Mutating an antibody Fv against ribosomal protein Rps20

The target is cytosolic 40S ribosomal protein Rps20 from Sordariales.

Target sequence: MSGYNKEKEFGEAPKVHKIRITLSSRKVQALEKVCSELLERAKSKDLKAKGPVRLPTKTLKIMTRKTPCGEGSKTWDLYEMRIHKRLIDLTAPTEVVKQIIINIEAGVEVEVTIAA

Starting Fv, numbered sequentially along each chain: VH: QVQLTESGPGLVAPSQSLSITCTVSGFSLTIYDIHWVRQPPGKGLEWLVVIKSSGSTKYNSALKSRLSISKDNSKSQVFLKMNSLQTDDTAMYYCARGDPMQYWGQGTTLTVSS VL: DIELTQSPATLSVTPGDSVSLSCRASQSLIGGHHWYQQKSHESPRLLIKYLIMLDSGIPSRFSGSGSGTDFTLSINSVETEDFGMYFCQQNLSSPVTFGGGTKLEIK

Predicted structure:
Amino acid sequence: MSGYNKEKEFGEAPKVHKIRITLSSRKVQALEKVCSELLERAKSKDLKAKGPVRLPTKTLKIMTRKTPCGEGSKTWDLYEMRIHKRLIDLTAPTEVVKQIIINIEAGVEVEVTIAA
Amino acid sequence: QVQLTESGPGLVAPSQSLSITCTVSGFSLTIYDIHWVRQPPGKGLEWLVVIKSSGSTKYNSALKSRLSISKDNSKSQVFLKMNSLQTDDTAMYYCARGDPMQYWGQGTTLTVSS
Amino acid sequence: DIELTQSPATLSVTPGDSVSLSCRASQSLIGGHHWYQQKSHESPRLLIKYLIMLDSGIPSRFSGSGSGTDFTLSINSVETEDFGMYFCQQNLSSPVTFGGGTKLEIK
């Protein structure tokens, strides 16, 4: 398709993209709050959003000795970290999505992926 | 079903005050912003004010001294007041939801005439 | 305040024609430009949001384009129901402003 060449020479014209927002956190309550906030922001801007979709929780397990020197009873502590993930799909220009994903609560990681 | 309905006095004398109510249904005022926009006969649209879901407000600076806006979330009502009316305040007055303004009321006509 | 200048003020066309309506902003806009249609004795109707996105239920003959300060609403093959006023709007910067409108009328 030869039509692709016209806009690339002078900067990109705004385009609508499928944008996937992946959110992760150790704190499930904070994650759910941020998801709700992002969906509300999308709704108030009259944008169609899908989600949140729950992704598998990643569990990390670390066993350590209870004593720092390894003496005494040979016992272990189990430390467990759960990383919860959600995704939200939006169809919008990237400039509009940037307005939605501001002021995200600390402890929630946000990754933005643009689909073709 | 989202609806907005304006109600106002219709005819008002110069120097008097306008009070218009926007009654909404199908959504919560705690989520969406409400704007007021007016249109003089045969003319374009003029933005007046917004009351945000949070309750904070922003006014058209040219009219700020005469305008006030408030809302009652539990009654689903937004209230616009304009003081010191003049004949050039004659217009259709609309309330509208959100940014973009996807939903508009039917409008209420204000005529300022002696 | 951001001024929006629409041109032409009036467009007289025959059904089936294709037209373009211009909106020029006094400063660059990013992510806050919308188009509205208003038929006689009706409330405004959202047509195009965020410069390029058709609102739900709007026919595909409508499209938006532009960047920076110049924005265009295009109607491919005007139908009799399309006659009326067209307004551009920005809500990127307070106060919200509208263009003066373009009247689309039958020739």

All structures and effects on binding here were computed, not measured, and reflect how a structure prediction model judged the interface.

Trial 1. Here VH I31P + VH Y32H + VL L51V lowered predicted binding sharply. In the starting design, VH Tyr32 in CDR-H1 lay against target Lys43 and Ser44, VH Ile31 grazed Ser44, and VL Leu51 in CDR-L2 met target Pro14. The variant could not be placed reliably. Proline restricts the backbone and histidine offers less surface than tyrosine, but no single mutation could be blamed.

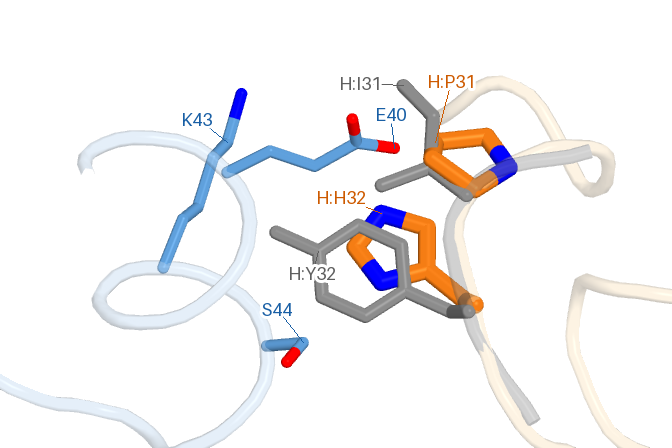
VH Y32H and I31P overlaid on the earlier pose near target Glu40, Lys43 and Ser44, with old side chains gray, new ones orange and target residues blue. These views use one predicted model apiece and draw its polar contacts as dashes; the description keeps to bonds found in a majority of the models.

Trial 2. VL Y50L sent predicted binding far below the best design so far, still the starting Fv. VL Tyr50 in CDR-L2 had hydrogen-bonded to the backbone of target Lys45 and rested against Lys45, Leu47 and Val96. With leucine, no trustworthy complex emerged. Leucine is hydrophobic too, but it lacks the flat ring and the hydroxyl, and either loss could have mattered.

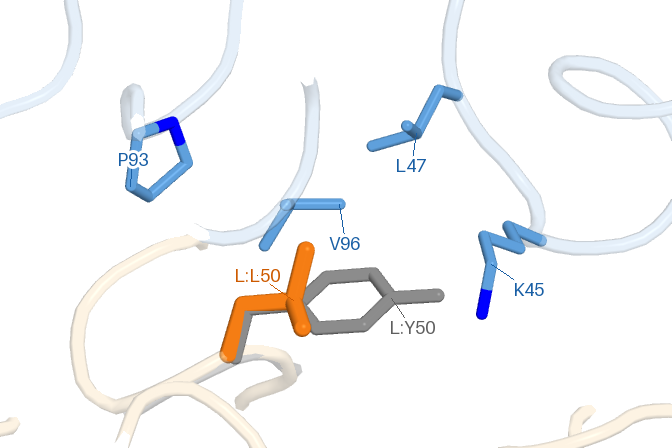
VL Y50L overlaid on the earlier pose, with target Lys45, Leu47, Pro93 and Val96.

Trial 3. Taken on its own, VL Y50F appeared to disfavor binding strongly in the prediction. Phenylalanine kept the ring and removed only the hydroxyl, yet the placement again became uncertain. This suggested that the starting design relied on the hydrogen bond to the target Lys45 backbone, and that hydrophobic contact was not enough.

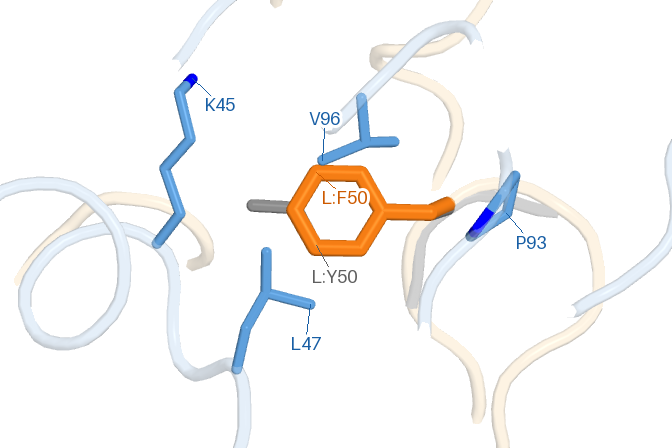
VL Y50F overlaid on the earlier pose beside target Lys45, Leu47, Pro93 and Val96.

Trial 4. VH Y32D caused a large fall in predicted binding. An aspartate near target Lys43 might look like a ready salt bridge, but no dependable binding mode was found. The VH Tyr32 ring had covered Lys43 and Ser44 on a target helix, and a short, charged side chain probably could not replace that broad contact.

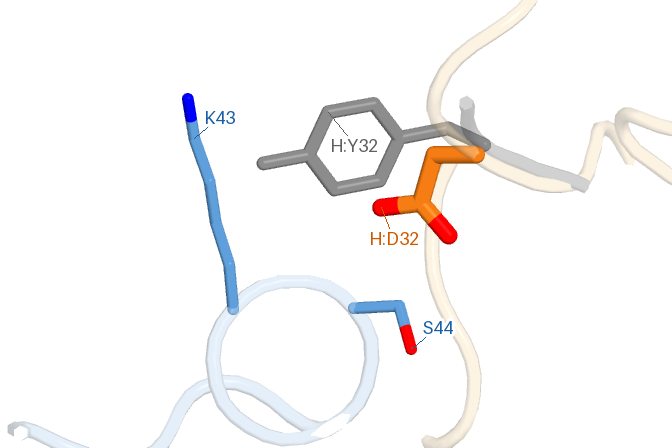
VH Y32D overlaid on the earlier pose next to target Lys43 and Ser44.

Trial 5. With VL L51P, predicted binding was down against the best design so far. VL Leu51 had touched Pro14 in a target loop, whereas the proline variant had no clear placement. Proline removes a backbone NH and limits the shapes a loop can take, so it may have disturbed CDR-L2, which held several neighboring contact residues.

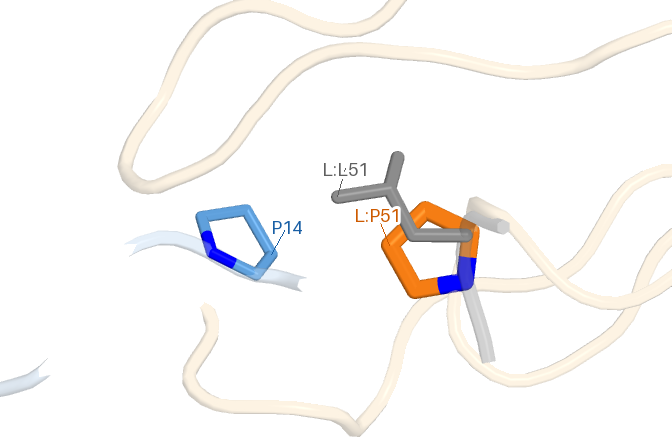
VL L51P with target Pro14.

Trial 6. VL M53F, tested alone, appeared highly unfavorable for modelled binding. VL Met53 in CDR-L2 had nestled among target Val16, Leu47, Ala92 and Pro93, and with phenylalanine the complex could not be modelled with confidence. Both residues are hydrophobic, so shape was the likely problem: methionine can bend to fit a space that a rigid ring cannot.

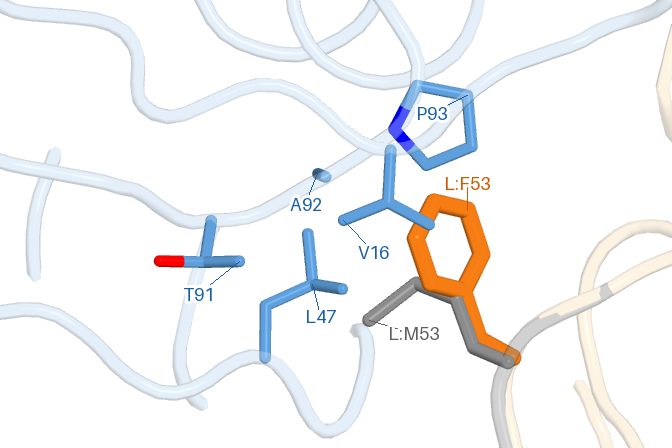
VL M53F overlaid on the earlier pose among target Val16, Leu47, Thr91, Ala92 and Pro93.

Trial 7. Here VL G31P + VL L51V + VL I52V raised predicted binding, and the variant became the best design so far. In CDR-L1, VL Gly31 had made a backbone hydrogen bond to target Gln99, while proline instead lay against Glu95, Val96 and Gln99 along a target helix. VL Val51 kept the contact with target Pro14. VL Val52 held on to Pro14 and Lys15 but gave up Val16 and Pro93. Nearby, VL Ile30 gained target Pro14, and VL Tyr50 stopped leaning on target Lys45. The added proline surface was a plausible source of the gain, although the three mutations were not separated.

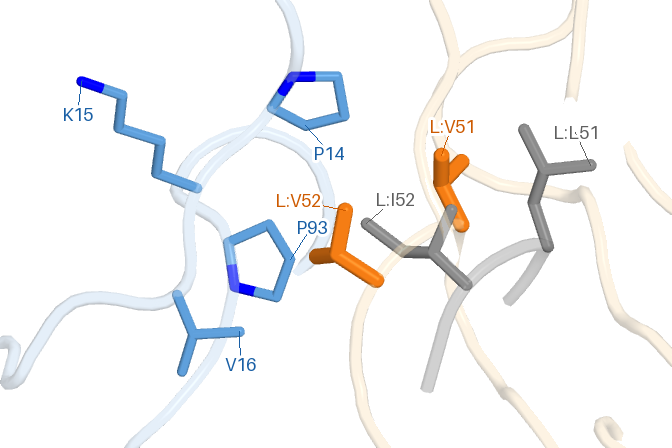
VL I52V and L51V with target Pro14, Lys15, Val16 and Pro93.

Trial 8. VL P31Y took predicted binding below that of the new best design. Tyrosine still reached target Glu95 and Val96 but lost Gln99, and VL Ile30 came away from target Pro14. The compact proline may have held CDR-L1 in a shape that served both binder positions.

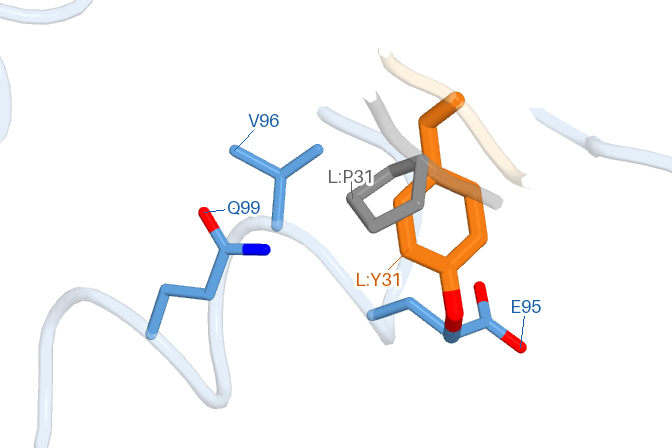
VL P31Y with target Glu95, Val96 and Gln99.

Trial 9. Taken together, VH I31S + VH D99E + VL I30K appeared to disfavor binding in the model. VL Ile30 had sat against target Pro14 and Glu95, but lysine only brushed Glu95. The two VH positions were marginal contacts before and after. VL Pro31 also lost target Gln99, while VL Val52 regained target Val16. The weakened CDR-L1 contacts were the likeliest cause, though this combination could not establish it.

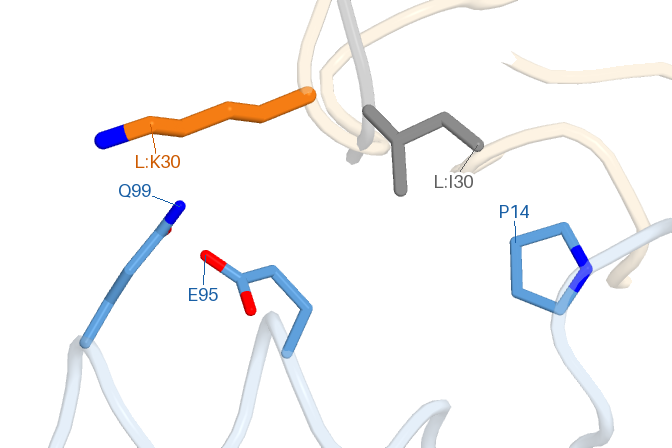
VL I30K with target Pro14, Glu95 and Gln99.

Trial 10. Here VH D99E alone kept predicted binding about steady and was not carried forward. At this CDR-H3 position, both aspartate and glutamate only skimmed target Ser44 and Lys45. The extra methylene preserved the charge and added no firm contact, so this mutation probably did not drive the drop in trial 9.

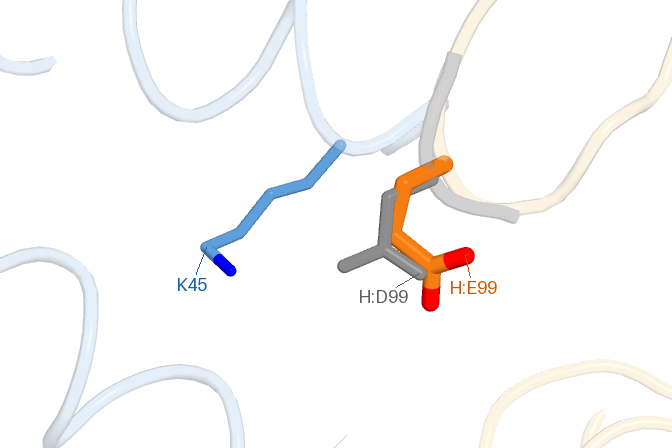
VH D99E with target Lys45.

Trial 11. VH Y32T + VH P100F + VL K49Q left predicted binding far below the best design so far, with no reliable placement on the target. VH Tyr32 had covered target Lys43 and Ser44, and VH Pro100 in CDR-H3 had touched target Asp46. Framework residue VL Lys49 had formed both a salt bridge with Asp46 and a hydrogen bond to its backbone. Losing a ring, adding bulk and removing a charge could each have hurt, and their shares were unknown.

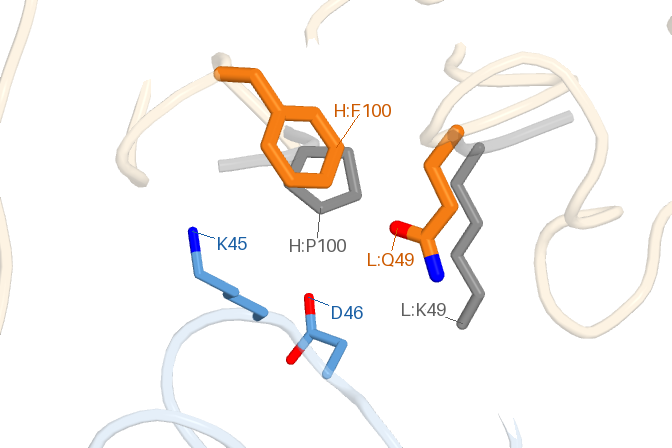
VL K49Q and VH P100F with target Lys45 and Asp46.

Trial 12. By itself, VH Q102A appeared to favor binding in the prediction, and it was carried forward. VH Gln102 in CDR-H3 had touched target Asp46 and hydrogen-bonded to it, whereas alanine kept only the touch. The contacts did not explain why losing a hydrogen bond helped. One possibility was less crowding around Asp46.

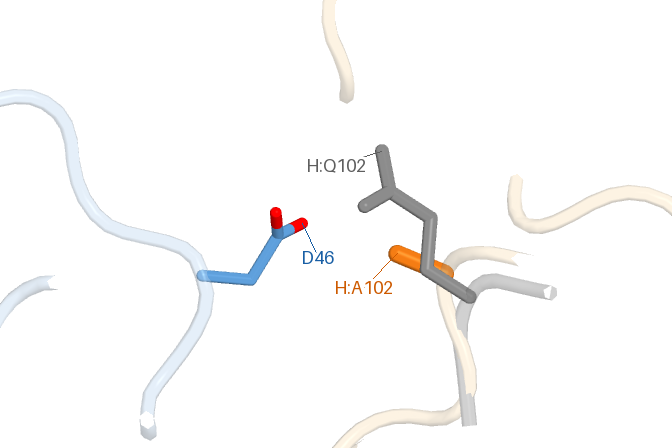
VH Q102A with target Asp46.

Trial 13. Here VH P100A raised predicted binding and gave a new best design so far. VH Pro100 had rested on target Asp46, while alanine made no consistent target contact, but the surroundings changed. VH Arg97 gained a salt bridge with Asp46, VH Asp99 settled against target Lys45, and VH Ile31 against target Lys43. VL Lys49 lost its salt bridge with Asp46, and VL Tyr50 lost its hydrogen bond to the Lys45 backbone. VL Asp55 was also no longer close to the like charge of Asp46. Removing proline probably let CDR-H3 adjust, bringing in a new charge partner and easing a repulsion.

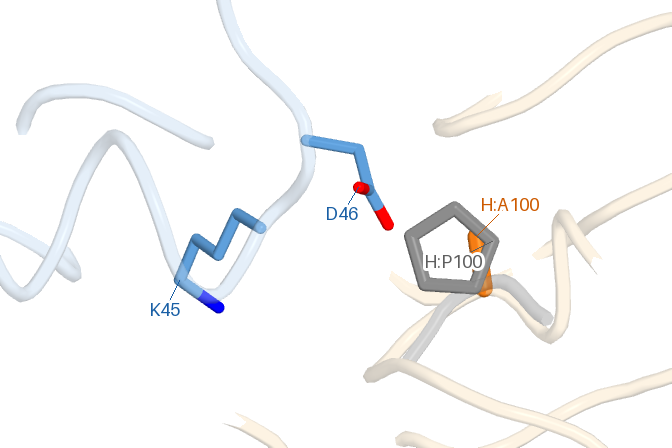
VH P100A with target Lys45 and Asp46.

Trial 14. VL P31Y, now on the design with both VH alanines, brought predicted binding down. Tyrosine kept target Glu95 and Val96 and added Pro14 and Pro93, but it lost Gln99, and VL Ile30 lost Pro14. Those two losses matched trial 8, suggesting that a wider reach did not make up for the fit that proline allowed.

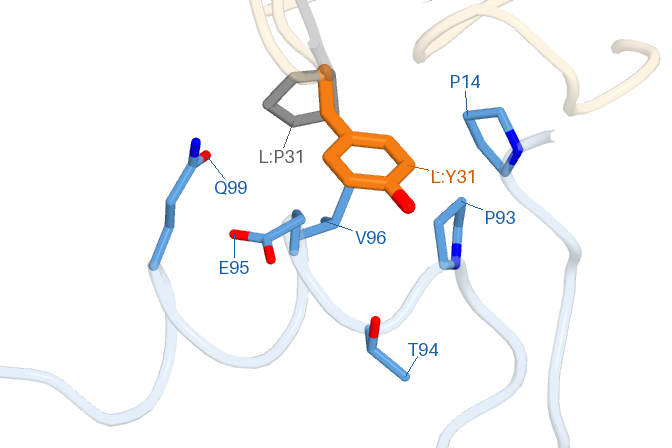
VL P31Y with target Pro14, Pro93, Thr94, Glu95, Val96 and Gln99.

Trial 15. Taken on its own, VL I30K appeared to disfavor binding in the model. Isoleucine had spanned target Pro14 and Glu95. Lysine stayed against Glu95 without forming a salt bridge, and it lost Pro14. In line with trial 9, hydrophobic contact seemed more useful here than a positive charge near an acidic residue.

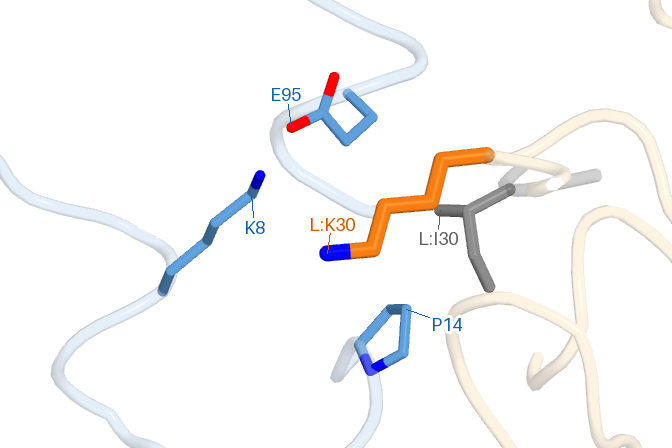
VL I30K with target Lys8, Pro14 and Glu95.

Trial 16. Here VL P31W + VL V52Y + VL M53K lowered predicted binding steeply, and the Fv adopted a different pose. VL Trp31 met target Val97, Lys98 and Val112 instead of Glu95, Val96 and Gln99. VL Tyr52 had no lasting contact, where valine had touched target Pro14, Lys15 and Val16. VL Lys53 only grazed target Glu95, leaving the hydrophobic cluster that methionine had filled. Two bulky rings and a new charge were probably too much for the original site, though none was singled out.

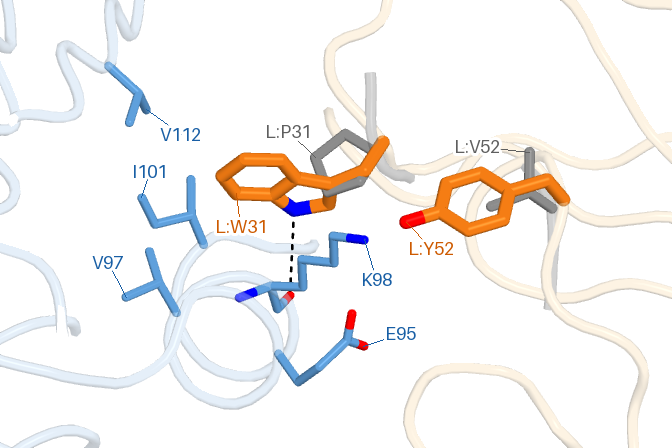
VL P31W and V52Y with target Glu95, Val97, Lys98, Ile101 and Val112, showing the old binder overlaid on the new pose.

The overall best design came from trial 13 and carried VH P100A + VH Q102A + VL G31P + VL L51V + VL I52V. Its predicted binding was far better than that of the starting Fv, and its interface was modelled with confidence.

Final sequence: VH: QVQLTESGPGLVAPSQSLSITCTVSGFSLTIYDIHWVRQPPGKGLEWLVVIKSSGSTKYNSALKSRLSISKDNSKSQVFLKMNSLQTDDTAMYYCARGDAMAYWGQGTTLTVSS VL: DIELTQSPATLSVTPGDSVSLSCRASQSLIPGHHWYQQKSHESPRLLIKYVVMLDSGIPSRFSGSGSGTDFTLSINSVETEDFGMYFCQQNLSSPVTFGGGTKLEIK

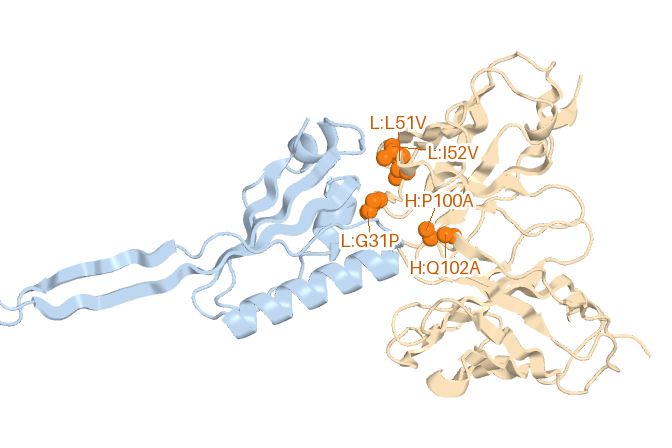
The whole final complex, with the target pale blue, the binder pale orange and side chains that differ from the start as orange spheres.

For this target, the predictions favored modestly sized hydrophobic side chains on VL. Flexible VL Met53 filled the cluster of target Val16, Leu47, Ala92 and Pro93, and VL Val51 and Val52 lined the target loop from Pro14 to Val16. VL Ile30 spanned target Pro14 and Glu95, while VL Pro31 fitted against Glu95, Val96 and Gln99.

Around target Lys43 to Asp46, they favored tyrosines and complementary charges. VH Tyr32 covered Lys43 and Ser44, and VL Tyr50 lay against Lys45 and Val96, although its original hydrogen bond was absent from the final model. VH Arg97 and Asp99 formed salt bridges with target Asp46 and Lys45, respectively, and VL Lys49 hydrogen-bonded to the Asp46 backbone. Alanine was preferred at VH 100 and 102, perhaps because it left room for these pairings.

The predictions argued against replacing either tyrosine, and against lysine at VL 30, tyrosine at VL 31, proline at VL 51 and phenylalanine at VL 53. They gave no support to adding a charge simply because an opposite one was nearby, especially at the cost of a close-fitting contact.